Client: An arginine on one of the target's helices lies against my binder's second helix. The target is a bacterial methionyl-tRNA formyltransferase-like protein, and the binder is a 78-residue minibinder.

Target sequence: MDELSRILKVATAGIEWPYFHLNIDGGDPVFRERVYCYELYHQMRNNWPNESEFILNGEIDKSAHPVLRALGADHVKPDLLVHTPGNMAGNYAIIEVKHSTENAGIRKDLNTLDLFVRRVGYRRAIYLIYGQGADANGVEKIMTVAREFHELVPIELWLHHDVGQPASCKISL

Starting binder: NAARLARVREMIDQVRYVIQQILMAIQAVDMEEEELGAAATGEERRRLAEERRELGEMFAVQSERLDRLLEMEERLAQ

Modelled complex:
């Protein structure tokens, strides 16, 4: 088992109920994916090797590029990137986290993951589904949308269904 | 040709970095559009559409540049 996969399993298993739970009857959706993502980042950082050649980045640095500043506010939600700062050859993994499995959202996410591999040079694309959507029905939806792509890059589908259990890679798309 | 190959690879890295920033900006536009939803005003919709259009143009320019650099890299590496 590679180092990133081991870290993901340990980190996801450490996510406690307040950060995982998404079934809030009449509740506020604001803290769904964002809350899970921040805790996942925290757990991964706690398990990150001291002398890794890669770093984990939970938020994209938008300050450096004039184009992004000229377009206004950059409200990039937390994504997880594993890379070597300042070295594009060290682009190791992109991780997209999703709770909901609506087709339009899936299509957008798969397209993003595909472009990061094809155009930016990331070696791994990880699509992490957590919560109730991380079941057989969710997998079937994602596979159906994936078949719409003519030449989709390999994308690892990771499922995190239950609090206290590790996420696992069930299939590569 | 080793020096030329190294310079082309450096240029590829620079272009890939710019492409990464553009893709992230497109994600930010998509997320803002989703957060606004049906409540978005006509002005907000027009602003987001213009931002997306501009980002798409920049993506196309950088993608073409990357394609040319990758072709050059392949030839120099033979």
């Amino acid at each position: 088992m590679d180092e990133l996969s081991r870290i993901l399993k340990v980190a996801t298993a450490g996510i406690e109920w307040p950060y995982f739970h998404l079934n809030i009857d009449g509740g506020d959706p604001v803290f769904r994916e964002r809350v899970y993502c921040y805790e996942l980042y925290h757990q991964m950082r706690n398990n990150w090797p001291n002398e890794s050649e890669f770093i984990l980045n939970g938020e994209i640095d938008k300050s450096a590029h004039p184009v992004l500043r000229a377009l206004g506010a950059d409200h990039v939600k937390p994504d997880l990137l594993v890379h070597t700062p300042g070295n594009m050859a060290g682009n190791y993994a992109i991780i997209e986290v999703k709770h909901s499995t609506e087709n339009a959202g899936i299509r957008k996410d798969l397209n993003t993951l595909d472009l990061f591999v094809r155009r930016v040079g990331y070696r791994r694309a990880i699509y992490l589904i957590y919560g109730q959507g991380a079941d057989a029905n969710g997998v079937e939806k994602i596979m159906t949308v994936a078949r719409e792509f003519h030449e989709l890059v390999p994308i690892e589908l990771w499922l995190h269904h239950d609090v206290g259990q590790p996420a696992s890679c069930k299939i590569s798309l | 040709n080793a020096a030329r190959l190294a310079r082309v690879r450096e240029m590829i890295d620079q272009v890939r970095y710019v492409i990464q920033q553009i893709l992230m900006a497109i994600q930010a536009v998509d997320m803002e559009e989703e957060e606004l939803g049906a409540a978005a005003t006509g002005e907000e919709r027009r602003r987001l559409a213009e931002e997306r259009r501009e980002l798409g143009e920049m993506f196309a320019v950088q993608s073409e540049r990357l394609d040319r650099l990758l072709e050059m890299e392949e030839r120099l590496a033979q």

Consultant: That is the target's Arg119. The binder's first helix runs past the target's Met88, Phe116 and Lys108. All structures and outcomes here are computed by a structural model, so they are plausible but unconfirmed.

Client: Changes are always to the binder, and the best design so far is the template. Round one is D67Y, on the second helix.

Consultant: Asp67 forms a salt bridge with the target's Arg119. With tyrosine, predicted binding is greatly reduced. No reliable pose emerges, probably because a bulky neutral ring cannot replace the charge pair. The starting design remains the template.

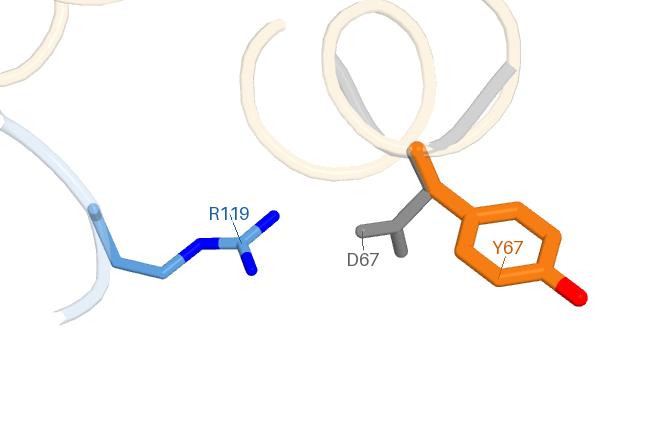
D67Y by the target's Arg119, overlaid on the earlier pose, with the old side chain gray, the new one orange and target residues blue. Only one of the repeated predictions is pictured each time, with dashes for its possible hydrogen bonds; some don't hold up in repeat predictions, and the text doesn't count them.

Client: What about A28I, E32I and E51Q together?

Consultant: On the first helix, Ala28 touches the target's Val76 and Glu32 grazes its His75. On the second, Glu51 brushes its Leu71. Predicted binding is greatly improved, and this becomes the template. Ile28 reaches the target's Ile60, while Ile32 and Gln51 lie loosely by its Leu71. The binder's Asp30 gains a salt bridge to Lys108. More hydrocarbon and less charge plausibly suit this greasy patch, though the credit cannot be divided.

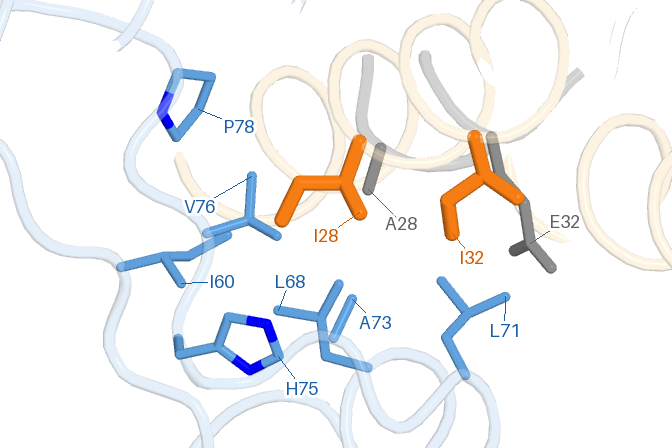
A28I and E32I with the target's Ile60, Leu71, Ala73 and Val76.

Client: Next come Y17M, I28V and S63T.

Consultant: Tyr17 hydrogen-bonds to the target's Asp61 and touches Met88, Ile28 meets Ile60, and Ser63 has a backbone-mediated hydrogen bond with Arg119. The trio leaves predicted binding reduced. Met17 keeps only Met88, Val28 shifts to Leu68, Leu71 and Val76, and Thr63 merely rests against Arg119. The lost hydrogen bonds may be the cost.

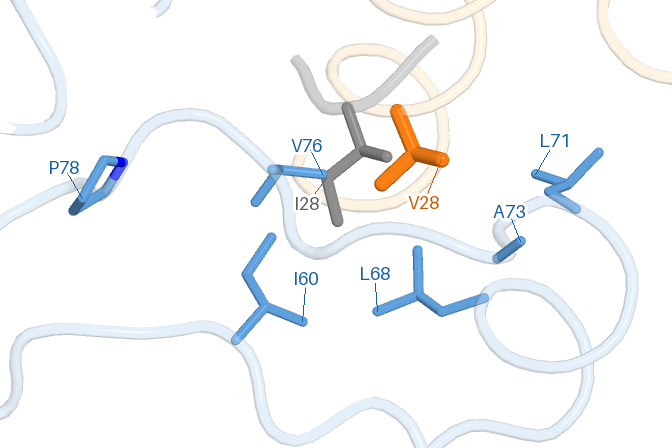
I28V among the target's Ile60, Leu68, Leu71 and Val76.

Client: And Y17F with D67E?

Consultant: These alter the binder's links to the target's Asp61 and Arg119. Predicted binding is sharply reduced, with no dependable placement. Phenylalanine lacks the hydrogen-bonding hydroxyl and glutamate holds its charge farther out, so either could be responsible.

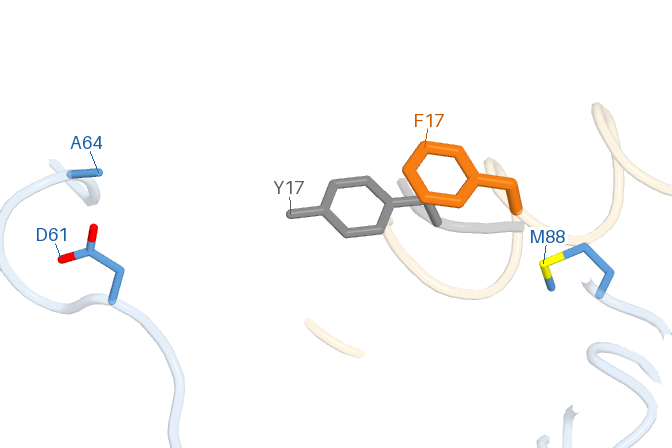
Y17F near the target's Asp61, Ala64 and Met88.

Client: How do D13E, I19D and E34D fare, all on the first helix?

Consultant: Asp13 touches the target's Met88, Ile19 skims Arg119 and Val120, and Glu34 meets the target's Val30. Here predicted binding is heavily reduced, and the model cannot settle on a complex. A charge beside Val120 may be costly, and aspartate is a poor helix former.

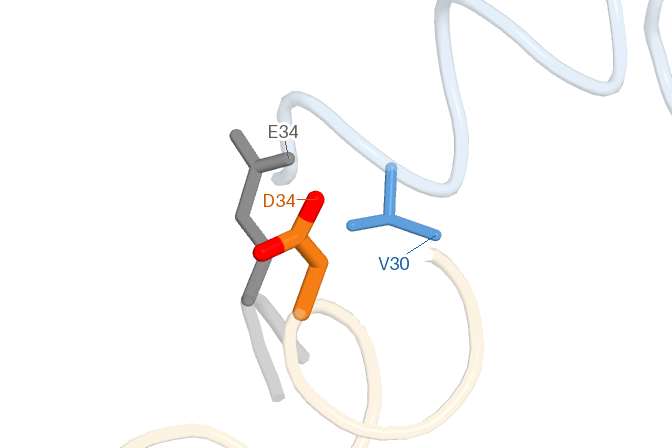
E34D beside the target's Val30.

Client: What does V29F do alone?

Consultant: Val29 only grazes the target's Leu71. The swap leaves predicted binding much reduced. The ring gains no closer contact, while the binder's Asp30 loses its salt bridge and Met31 loses the target's Arg34 and Pro78. The bulk may nudge this stretch out of position.

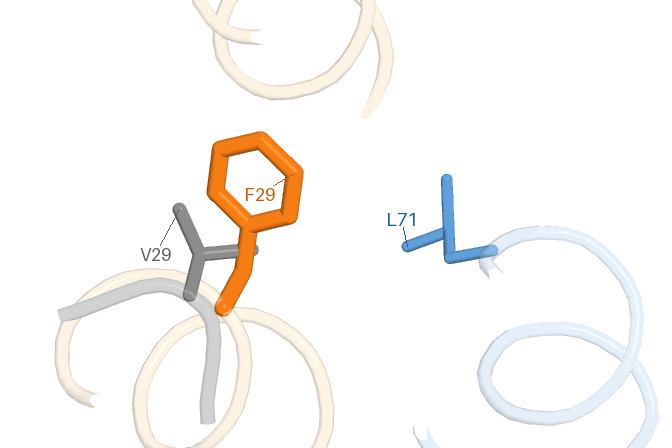
V29F beside the target's Leu71.

Client: Suppose L66M is paired with D67E.

Consultant: Leu66 leans on the target's Arg119, beside Asp67's salt bridge. Predicted binding is again greatly reduced, without a trustworthy pose. Recurrence casts suspicion on Glu67's extra length, but does not isolate it.

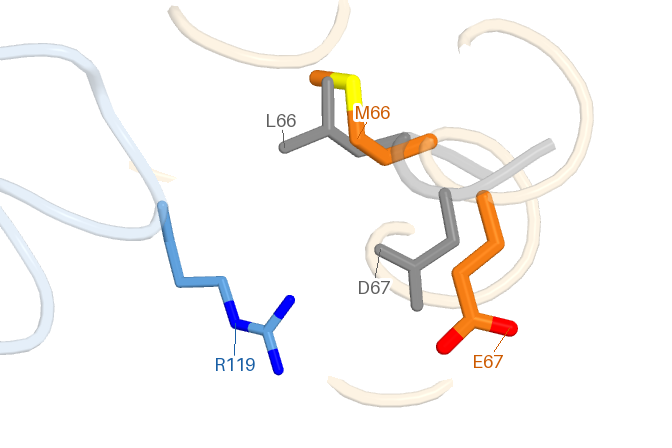
L66M and D67E at the target's Arg119.

Client: Round eight is F59L.

Consultant: Phe59, on the second helix, rests against the target's Leu115. With leucine, predicted binding is reduced. The smaller side chain hardly reaches Leu115, and the binder's Ile19 closes on Arg119 and Val120, a trade that seems not to pay in this template.

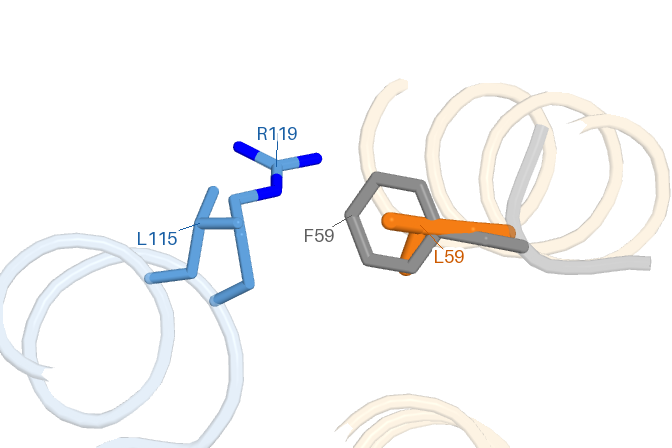
F59L near the target's Leu115 and Arg119.

Client: What about E74A, toward the end of that helix?

Consultant: Glu74 has no lasting contact with the target. Predicted binding comes out reduced. Alanine makes none either, and the distant Met31 loses the target's Arg34. The contacts offer no clear explanation.

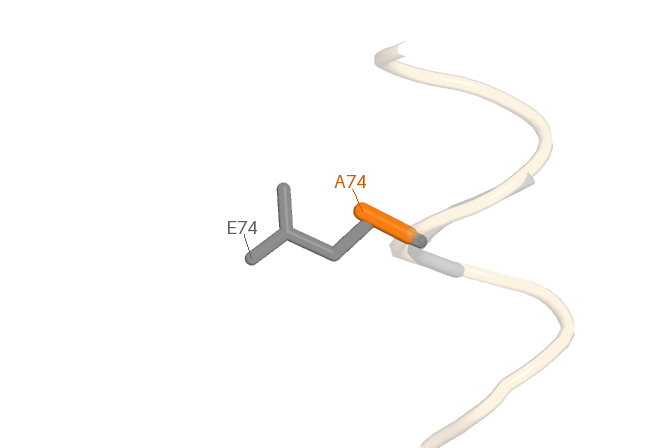
E74A, with the old binder overlaid on the new pose and no target residue near enough to draw.

Client: And Q27M, in the middle of the first helix?

Consultant: Gln27 hydrogen-bonds to the target's Asp79 and Glu96 and touches Thr112. The result is reduced predicted binding. Methionine keeps Thr112 and adds Phe116, but probably leaves those acidic groups short of a hydrogen-bond donor.

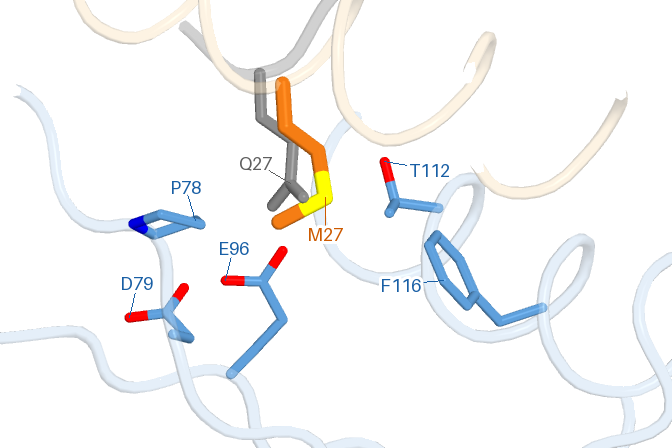
Q27M among the target's Asp79, Glu96, Thr112 and Phe116.

Client: Next is R16L with Q51M.

Consultant: Arg16 lies against the target's Val120, and Gln51 brushes its Ala70 and Leu71. Predicted binding is strongly reduced, and the pose becomes uncertain. Both replacements are greasy, so a hydrophobic neighbour seems insufficient reason to remove a polar group. Which matters more is unclear.

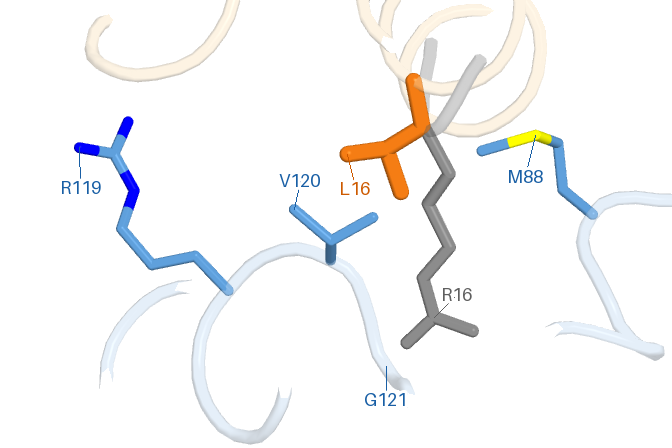
R16L near the target's Met88, Arg119 and Val120.

Client: What happens with M31Q?

Consultant: Met31 touches the target's Val30, Arg34 and Pro78. Glutamine brings improved predicted binding, giving a new template. Gln31 lies along Val76 and Lys77 and hydrogen-bonds to the backbone of Lys77, while the binder's Glu33 gains a salt bridge to Lys108. The binder's Met24 and Ile28 leave Ile60. An amide likely suits this loop because it can satisfy exposed backbone.

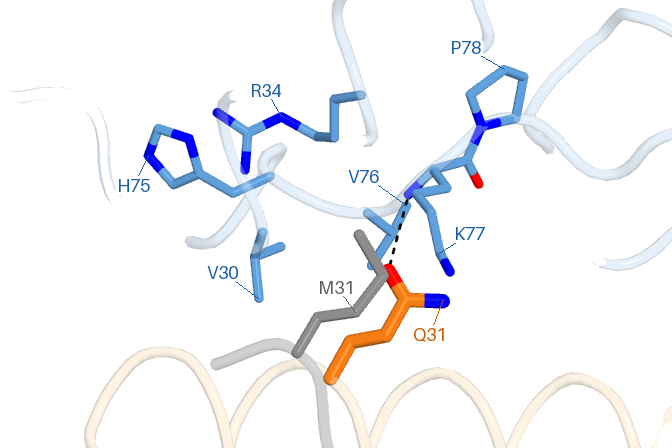
M31Q with the target's Val30, Arg34, Val76, Lys77 and Pro78.

Client: Then I28M, F59I and L66F?

Consultant: Ile28 now nestles among the target's His65, Val67, Leu68 and Val76. Phe59 touches Leu115 and Arg119, and Leu66 also meets Arg119. Together the changes leave predicted binding reduced. Met28 touches just Leu71 and Val76, Ile59 scarcely reaches Leu115, and Phe66 keeps Arg119. A poorer fit at 28 is one possible cause.

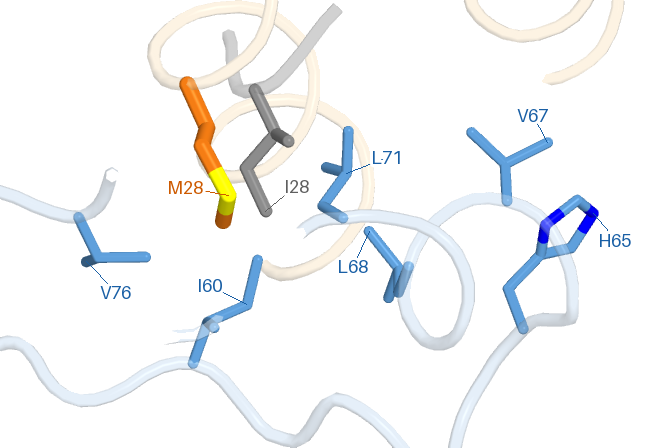
I28M among the target's His65, Val67, Leu68, Leu71 and Val76.

Client: What about F59L with E71A?

Consultant: Phe59 contacts the target's Leu115 and Arg119, while the binder's Glu71 has no stable partner on the target. Predicted binding is improved, and the pair enters the template. Leu59 only skims Leu115 and Ala71 stays clear, but Ile19 closes on Arg119 and Val120, and Ile28 adds Lys62. F59L alone reduced predicted binding before Gln31 arrived, so the difference could come from Ala71, Gln31 or both.

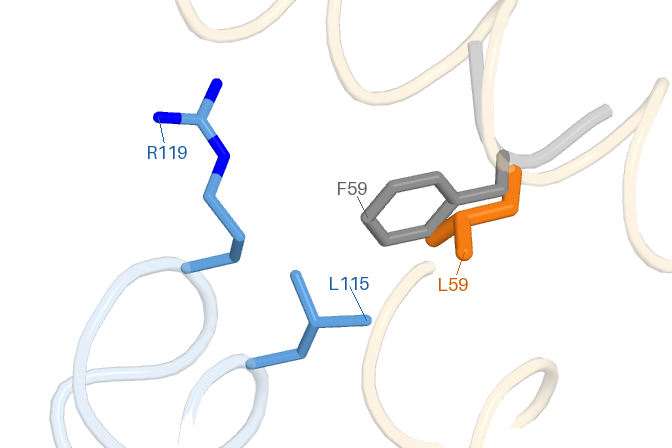
F59L beside the target's Leu115 and Arg119.

Client: Now D13P, Q31N and L48N.

Consultant: Asp13 touches the target's Met88, Gln31 holds the Lys77 backbone, and Leu48, on the second helix, meets the target's Leu71. Predicted binding is severely reduced, with no convincing complex. Proline may disrupt the helix, Asn31 may fall short, and Asn48 gives up a hydrophobic surface.

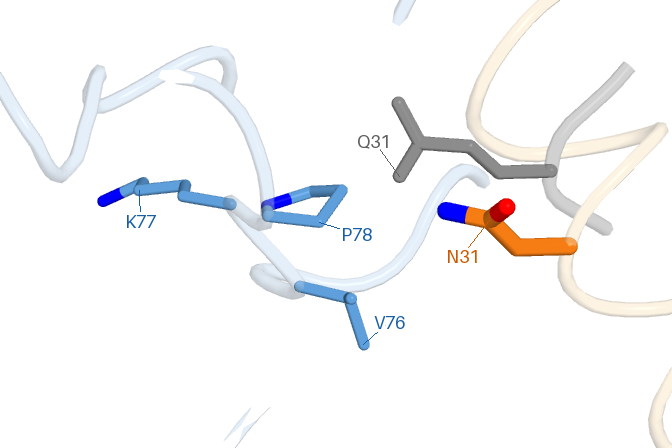
Q31N by the target's Val76, Lys77 and Pro78.

Client: How about Q20A and S63E?

Consultant: Gln20 touches the target's Val120 and hydrogen-bonds to Tyr122. Ser63 has its backbone-mediated bond with Arg119. This pair leaves predicted binding greatly reduced. Glu63 keeps that bond and adds a salt bridge, but Ala20 loses Tyr122, and Asp13 leaves Met88. Losing the glutamine looks the likelier cause, though it is not tested alone.

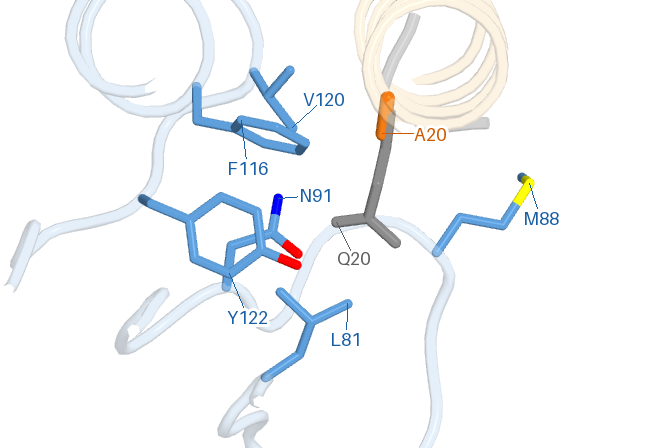
Q20A near the target's Phe116, Val120 and Tyr122.

Client: And L23N, E34D and D67E?

Consultant: Leu23 sits against the target's Leu115 and Phe116, Glu34 pairs with Lys98, and Asp67 with Arg119. Predicted binding is reduced by a wide margin, and no pose is reliable. Asparagine should suit that hydrophobic surface poorly, but both other changes have already appeared in variants that lost their pose.

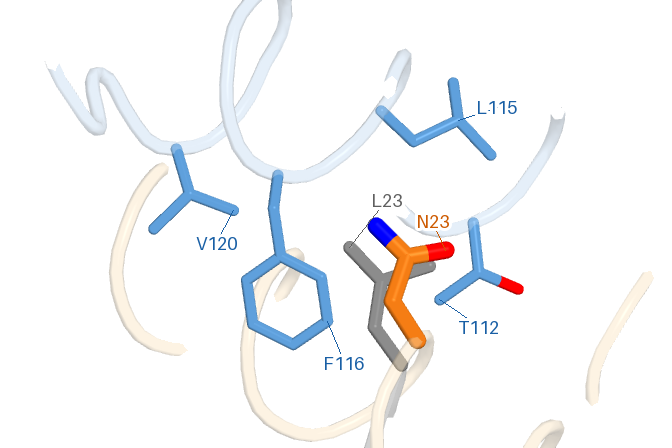
L23N, overlaid on the earlier pose, with the target's Thr112, Leu115, Phe116 and Val120.

Client: What of Q31K, I32L and Q51N?

Consultant: Gln31 bonds to the target's Lys77 backbone, Ile32 touches its Leu71 and Ala73, and Gln51 grazes its Val67, Ala70 and Leu71. Predicted binding is reduced. Lys31 trades the backbone bond for salt bridges to Asp79 and Glu96, Leu32 sits more loosely, and Asn51 meets Val67. The new charge pairs apparently do not repay what is lost.

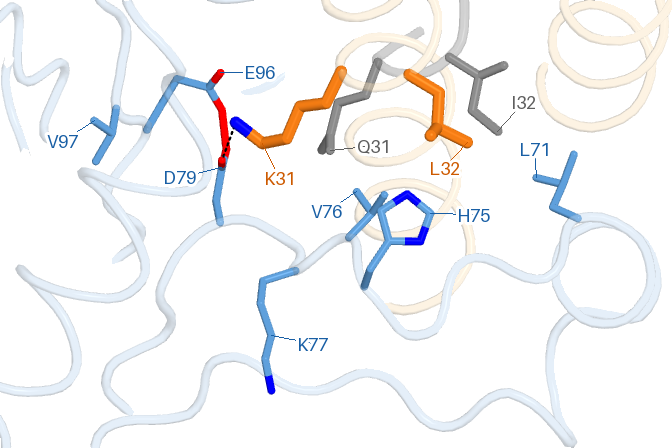
Q31K and I32L with the target's Leu71, Lys77, Asp79 and Glu96.

Client: Which design is best overall?

Consultant: The round fourteen template, carrying A28I, M31Q, E32I, E51Q, F59L and E71A. Its modelled interface is confident, and predicted binding is greatly improved over the start.

Final binder: NAARLARVREMIDQVRYVIQQILMAIQIVDQIEEELGAAATGEERRRLAEQRRELGEMLAVQSERLDRLLAMEERLAQ

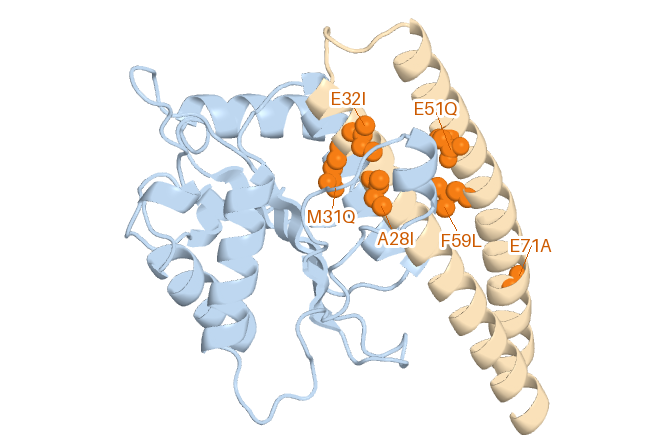
The final complex, with the target pale blue, the binder pale orange and side chains that differ from the start as orange spheres.

Client: So what does this target want from a binder?

Consultant: The predictions favor a first helix that matches greasy patches with hydrocarbon and polar ones with amides. Ile28, Ile32 and the second helix's Leu48 cover the target's stretch from Lys62 to Val76, while Ile19 and Leu23 meet its Leu115, Phe116 and Val120. Glutamines at 20, 27 and 31 hydrogen-bond to the target's Tyr122, Glu96 and Lys77 backbone. Acidic side chains answer its positive charges: Asp67 for Arg119, Glu33 for Lys108 and Glu34 for Lys98. The evidence is most direct for Gln27, Gln31 and Asp67, each tested through a single change.

The predictions argue against a ring at 29 or 67 and methionine at 27. Less certainly, since these come in groups, they disfavor glutamate at 67, polar residues at 19 or 23, alanine at 20 and proline within the first helix. An added salt bridge does not guarantee better predicted binding, and the best side chain at 59 appears to depend on the rest of the binder.